Researcher: This site mixes greasy isoleucines and leucines with glutamates and lysines, mostly on helices. How can an antibody cover the nonpolar parts without stranding the charges? The target is a TfoX C-terminal domain-containing protein from Aliikangiella, possibly just one domain of it.

Target sequence: MQCSKTPIIQCRNLGPVSAKQLANYGIKTLGELIETGAIEIFVSIAEKSNKQPSFNLLYAMLGAIENKHWTEYKKQKGELALIVESQLELRQLQKKNSCF

Starting antibody Fv: VH: QVQLVQSGAEVKKPGASVKVSCKASGYNFNSYFISWVRQAPGQGIEWMGWILPFFGITNYAQKVQGRVTMTTDRSTSTAYMDLRSLRSDDTAVYYCARAQLIVRDGKLSPYSMNVWGQGTTVTVSS VL: DVVMTQSPLSLPVTLGQPASISCRSSQSVLSSGGNNYLNWFQQRPGQSPRRLIYKASNQASGVPDRFSGSGSGTDFTLKISRVEAEDVGFYYCMQNLQSPYTFGGGTKVEIK

Modeller: Every structure and binding change here is computed by a model that judges predicted interfaces, and none is measured. Numbering runs sequentially along each chain. Antibody residues are marked heavy or light, and all others are the target's. Each mutant is compared with the parent, the best design so far.

Researcher: Heavy Leu108, in CDR-H3, rests against Glu79. What does mutating it to Pro do?

Modeller: Predicted binding is greatly reduced, and the model finds no reliable pose. Proline restricts the backbone and lacks an amide hydrogen, so it may distort the loop.

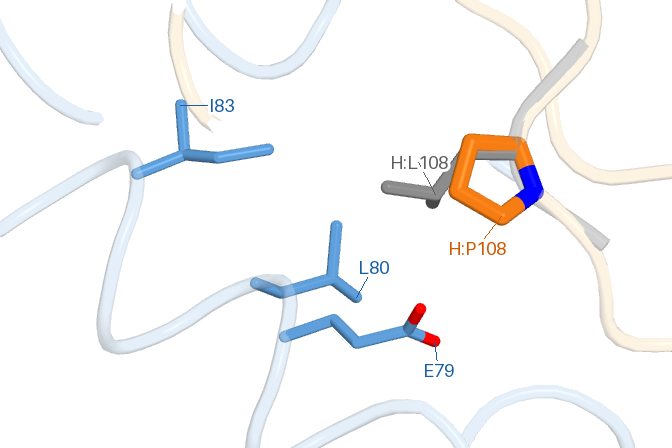
Heavy Leu108 to Pro, laid onto the parent's pose near Glu79, Leu80 and Ile83, with the old side chain gray, the new orange and target residues blue. These views use one predicted model apiece and draw its polar contacts as dashes; some don't hold up in repeat predictions, and the text doesn't count them.

Researcher: What about heavy Leu108 to Tyr with heavy Val103 to Leu? The valine touches Tyr73 and Gln76.

Modeller: The modelled interaction gets much weaker. The tyrosine hydrogen-bonds to Glu79 and the new leucine adds Leu80, but CDR-H1 loses bonds to Gln87 and Arg91. Extra bulk may shift the antibody, though neither mutation is isolated.

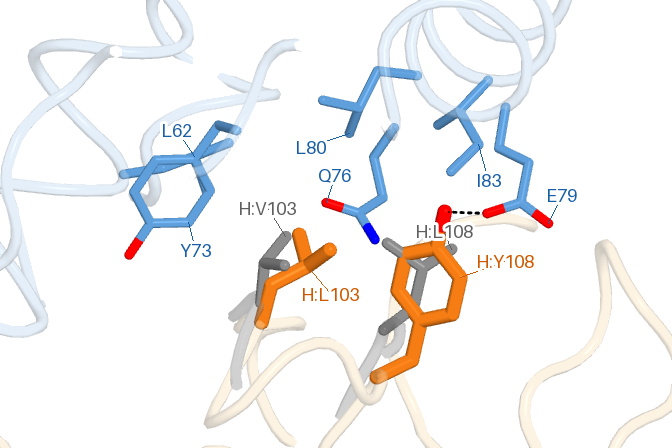
Heavy Val103 to Leu and Leu108 to Tyr, with Tyr73, Gln76, Glu79 and Leu80.

Researcher: Take heavy Asn28 to Tyr with light Asn35 to Lys. The first asparagine hydrogen-bonds to Glu40, Gln87 and Arg91, the second to the Glu66 backbone.

Modeller: Predicted binding is essentially unchanged. The tyrosine lies along Gln87, Leu90, Arg91 and Gln94, and the lysine touches Glu66 without a salt bridge. New packing may offset the lost hydrogen bonds.

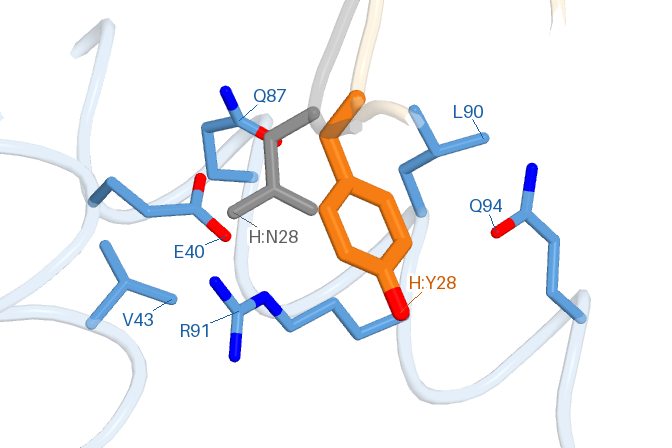
Heavy Asn28 to Tyr, with Glu40, Gln87, Leu90, Arg91 and Gln94.

Researcher: Heavy Gln100, in CDR-H3, hydrogen-bonds to the Ile34 backbone. Suppose it becomes Asn?

Modeller: Predicted binding is improved, and this becomes the parent. The same bond remains, so contacts alone don't explain the gain. A shorter amide may make it with less loss of flexibility.

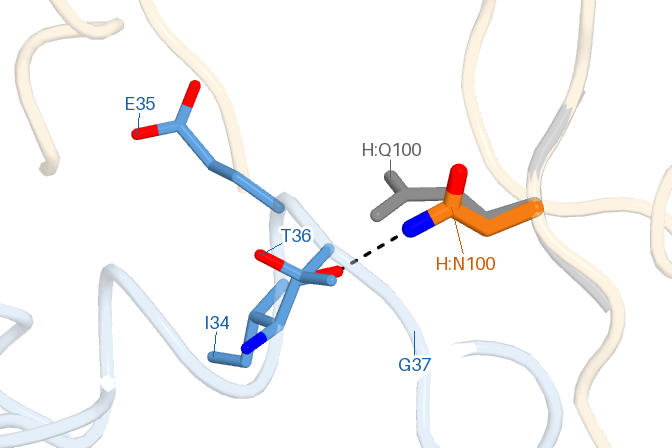
Heavy Gln100 to Asn, with Ile34, Glu35 and Thr36.

Researcher: How about heavy Ser31 to Ile with heavy Gly106 to Asp? The serine touches Ile39 and hydrogen-bonds to Gln87, while the glycine's backbone bonds to Gln76.

Modeller: The predicted effect is positive, and both carry forward. The isoleucine packs against Ile39 and Gln87. The aspartate keeps the backbone bond and adds a salt bridge to Lys75. Either nonpolar burial or charge pairing could be responsible.

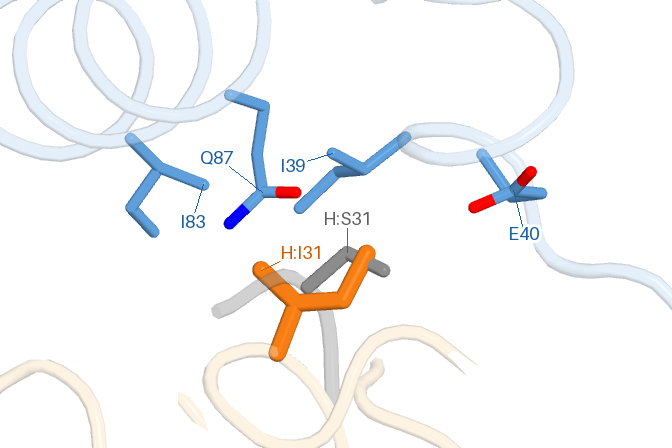
Heavy Ser31 to Ile, with Ile39, Glu40, Ile83 and Gln87.

Researcher: And heavy Asn28 to Ala with heavy Phe55 to Asn? The asparagine now bonds only to Glu40, and the CDR-H2 phenylalanine covers Glu79, Leu82 and Ile83.

Modeller: The modelled interaction gets stronger, so this is the new parent. Both replacements merely graze the target, while light Lys55 gains a salt bridge to Glu66. Trimming these side chains may let the antibody settle better, but their contributions can't be separated.

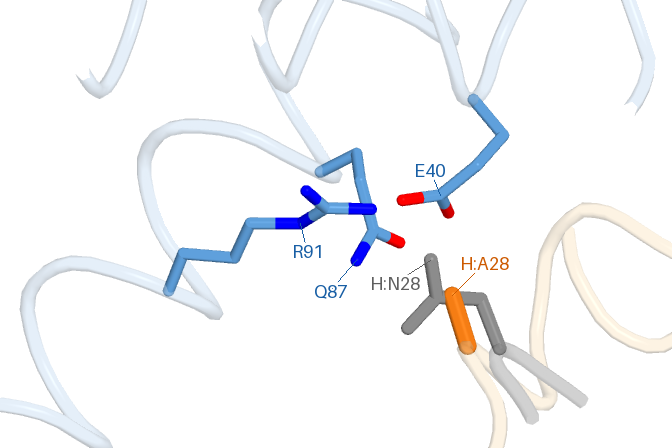
Heavy Asn28 to Ala, with Glu40, Gln87 and Arg91.

Researcher: In CDR-L1, light Ser32 hydrogen-bonds to Lys68. What if it is Gln?

Modeller: Predicted binding stays about level. The glutamine only brushes Lys68, suggesting that the bond contributes little, perhaps because water competes for it.

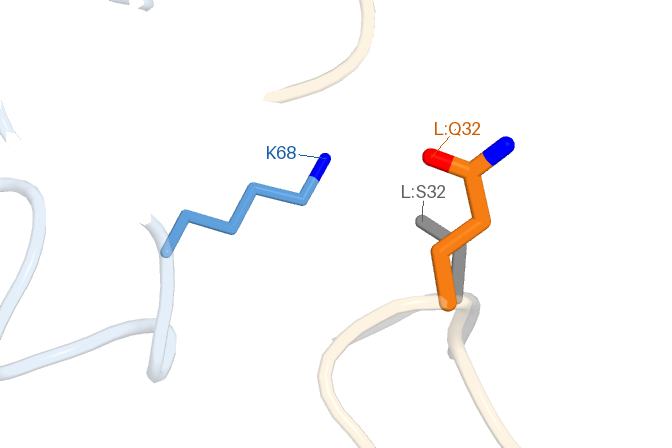
Light Ser32 to Gln, with Lys68.

Researcher: Its neighbour, light Gly33, bonds through its backbone to Asn67. How does Pro fare there?

Modeller: The predicted effect is neutral. Proline keeps that bond and rests against Asn67 and Lys68, while light Ser32 loses its bond. The loop seems to accommodate the ring without benefit.

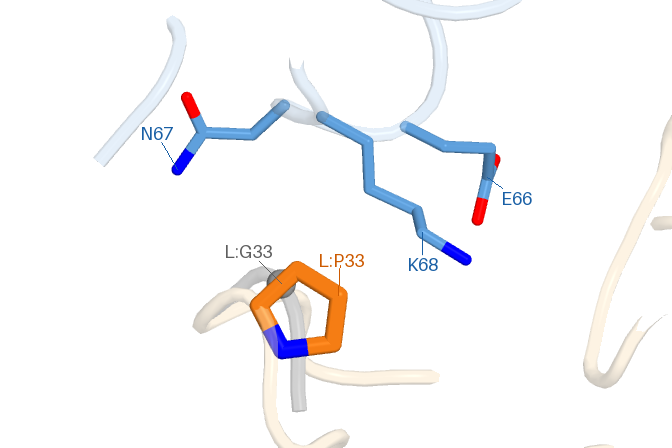
Light Gly33 to Pro, with Asn67 and Lys68.

Researcher: Consider light Leu30 to Ile with light Lys55 to Asn. The leucine has no lasting contact. The CDR-L2 lysine touches Ile34, bonds to the Ile65 backbone and pairs with Glu66.

Modeller: This mutant is about as likely to bind, by the model. The isoleucine stays clear and the asparagine hardly reaches Ile34. Light Asn35 switches its bond from the Glu66 backbone to that of Ile65, perhaps compensating. The salt bridge looks dispensable.

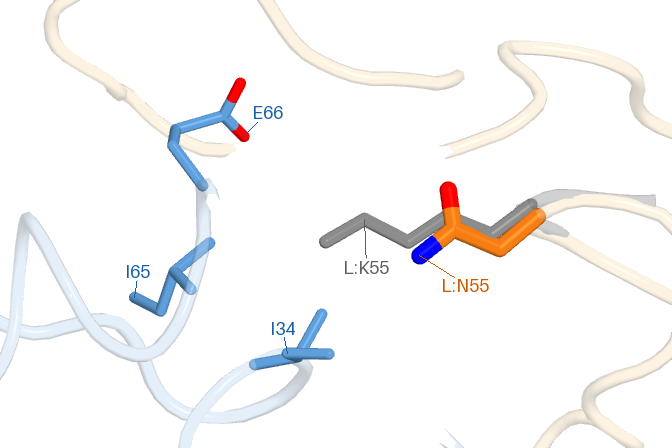
Light Lys55 to Asn, with Ile34, Ile65 and Glu66.

Researcher: Heavy Asp106 pairs with Lys75 and bonds to Gln76. What happens if it returns to Gly?

Modeller: Predicted binding hardly moves, and the parent keeps Asp. The salt bridge goes but the backbone bond stays. That suggests heavy Ile31 supplied the earlier gain, although the background has since changed.

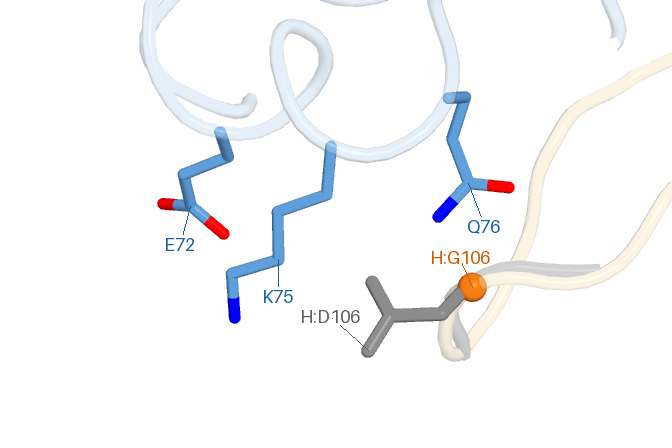
Heavy Asp106 to Gly, with Lys75 and Gln76.

Researcher: What of heavy Phe54 to Gly with heavy Asn100 to His? The phenylalanine covers Leu82, Ile83 and Ser86, and the asparagine now bonds to the backbones of Ile34 and Glu35.

Modeller: Predicted binding is weaker. Glycine leaves that patch nearly bare, and histidine packs against Glu35 and Thr36 but keeps only the Glu35 bond. Either loss could account for it.

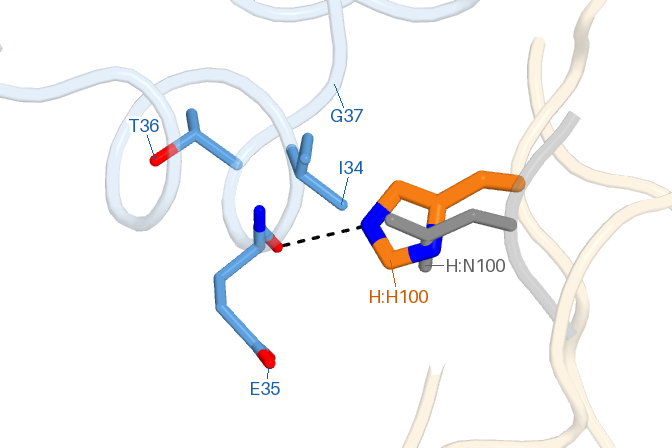
Heavy Asn100 to His, with Ile34, Glu35 and Thr36.

Researcher: Then heavy Arg104 to Ile with light Tyr54 to Ile? The arginine just grazes Glu66, while the framework tyrosine lies against Ile34 and Glu35.

Modeller: The predicted effect is strongly negative. Both isoleucines make only glancing contact, and heavy Asn100 loses its Ile34 bond. The missing ring is a plausible cause, but so is removing positive charge near a glutamate.

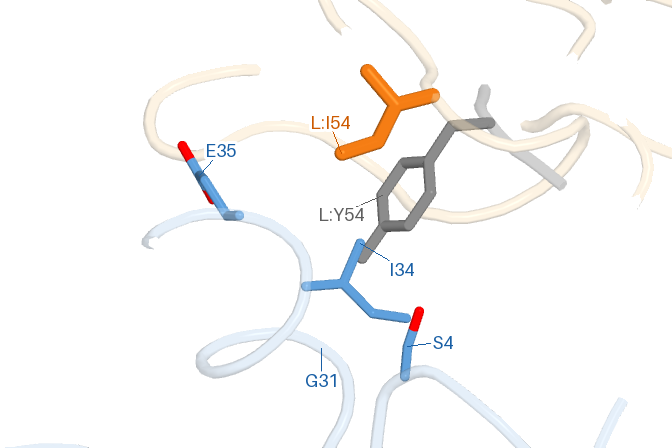
Light Tyr54 to Ile, with Ile34 and Glu35.

Researcher: Suppose heavy Phe54, over Leu82, Ile83 and Ser86, and light Gly33, bonded to Asn67, both become Leu?

Modeller: That mutant is far less likely to bind, by the model. Heavy Leu54 retains only Ile83. Light Leu33 keeps the backbone bond and touches Lys68, but light Ser32 lets go. Since proline is tolerated at light 33, I suspect the lost aromatic coverage, without proof.

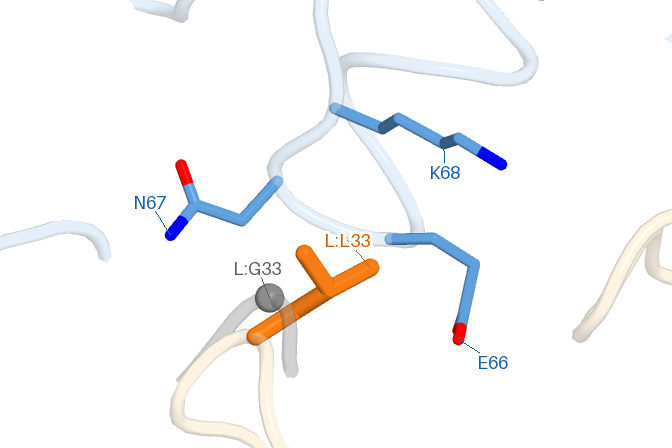
Light Gly33 to Leu, with Asn67 and Lys68.

Researcher: Light Leu30 has no persistent target contact. What does Lys do there?

Modeller: Predicted binding is about the same. Lysine finds no steady partner either, so the position probably lies outside the working interface.

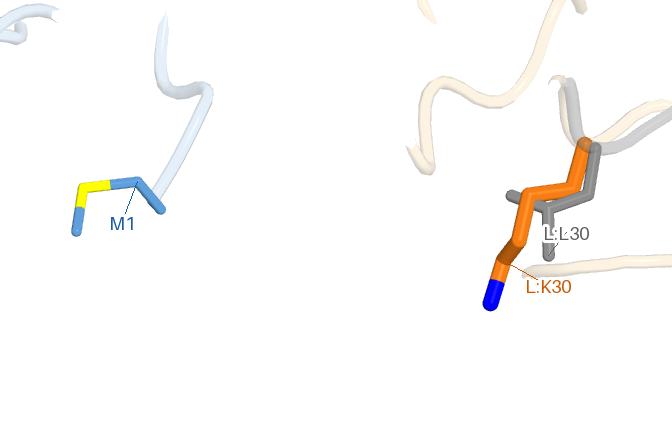
Light Leu30 to Lys, with Met1.

Researcher: How about heavy Ile31 to Trp with light Gly34 to Val? The isoleucine now sits among Ile39, Glu40, Ile83 and Gln87, and the glycine skims Met1.

Modeller: The modelled interaction weakens sharply. Tryptophan hydrogen-bonds to Gln87 but abandons Ile39 and Glu40. Valine touches Asn67, and light Gly33 loses its bond there. The indole may be too large, or valine may strain the loop.

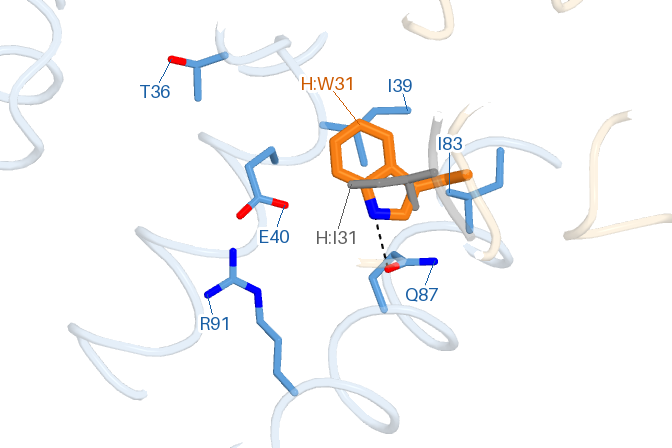
Heavy Ile31 to Trp, with Ile39, Glu40, Ile83 and Gln87.

Researcher: And heavy Val103 to His with heavy Arg104 to Asn? The valine now contacts Leu62, Tyr73 and Gln76, and the arginine grazes Glu66.

Modeller: Predicted binding is much weaker. Histidine misses Leu62, asparagine has no lasting contact, and heavy Asp106 loses its bond to Gln76. A larger, more polar group may fit poorly where valine sits, though the arginine's loss could matter too.

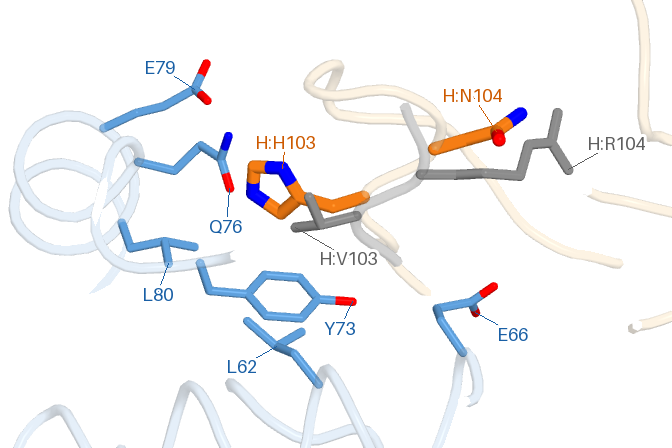
Heavy Val103 to His and Arg104 to Asn, with Leu62, Glu66, Tyr73 and Gln76.

Researcher: Which design is best overall?

Modeller: The parent carrying heavy Asn28 to Ala, Ser31 to Ile, Phe55 to Asn, Gln100 to Asn and Gly106 to Asp. Its interface is confidently modelled, and predicted binding is much stronger than at the start.

Final sequence: VH: QVQLVQSGAEVKKPGASVKVSCKASGYAFNIYFISWVRQAPGQGIEWMGWILPFNGITNYAQKVQGRVTMTTDRSTSTAYMDLRSLRSDDTAVYYCARANLIVRDDKLSPYSMNVWGQGTTVTVSS VL: DVVMTQSPLSLPVTLGQPASISCRSSQSVLSSGGNNYLNWFQQRPGQSPRRLIYKASNQASGVPDRFSGSGSGTDFTLKISRVEAEDVGFYYCMQNLQSPYTFGGGTKVEIK

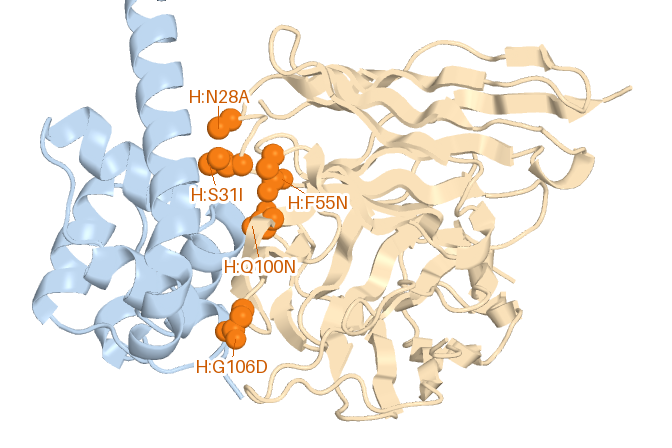
The final complex, with the target pale blue, the antibody pale orange and side chains that differ from the start as orange spheres.

Researcher: So what does this target want from a binder?

Modeller: The predictions favor closely fitted packing: a branched nonpolar side chain at heavy 31 against Ile39 and Ile83, an aromatic at heavy 54 over Leu82, compact valine at heavy 103 by Leu62 and Tyr73, and leucine at heavy 108. Around Ile34 and Glu35, they favor a short amide at heavy 100 and tyrosine at light 54. Of these preferences, only asparagine at heavy 100 and leucine over proline at heavy 108 rest on single mutations.

The salt bridges to Lys75 and Glu66 look optional, and light 30 and 32 seem tolerant. The predictions argue against proline at heavy 108 and, more tentatively, against enlarging heavy 31, 103 or 108, removing either aromatic ring, or replacing heavy Arg104.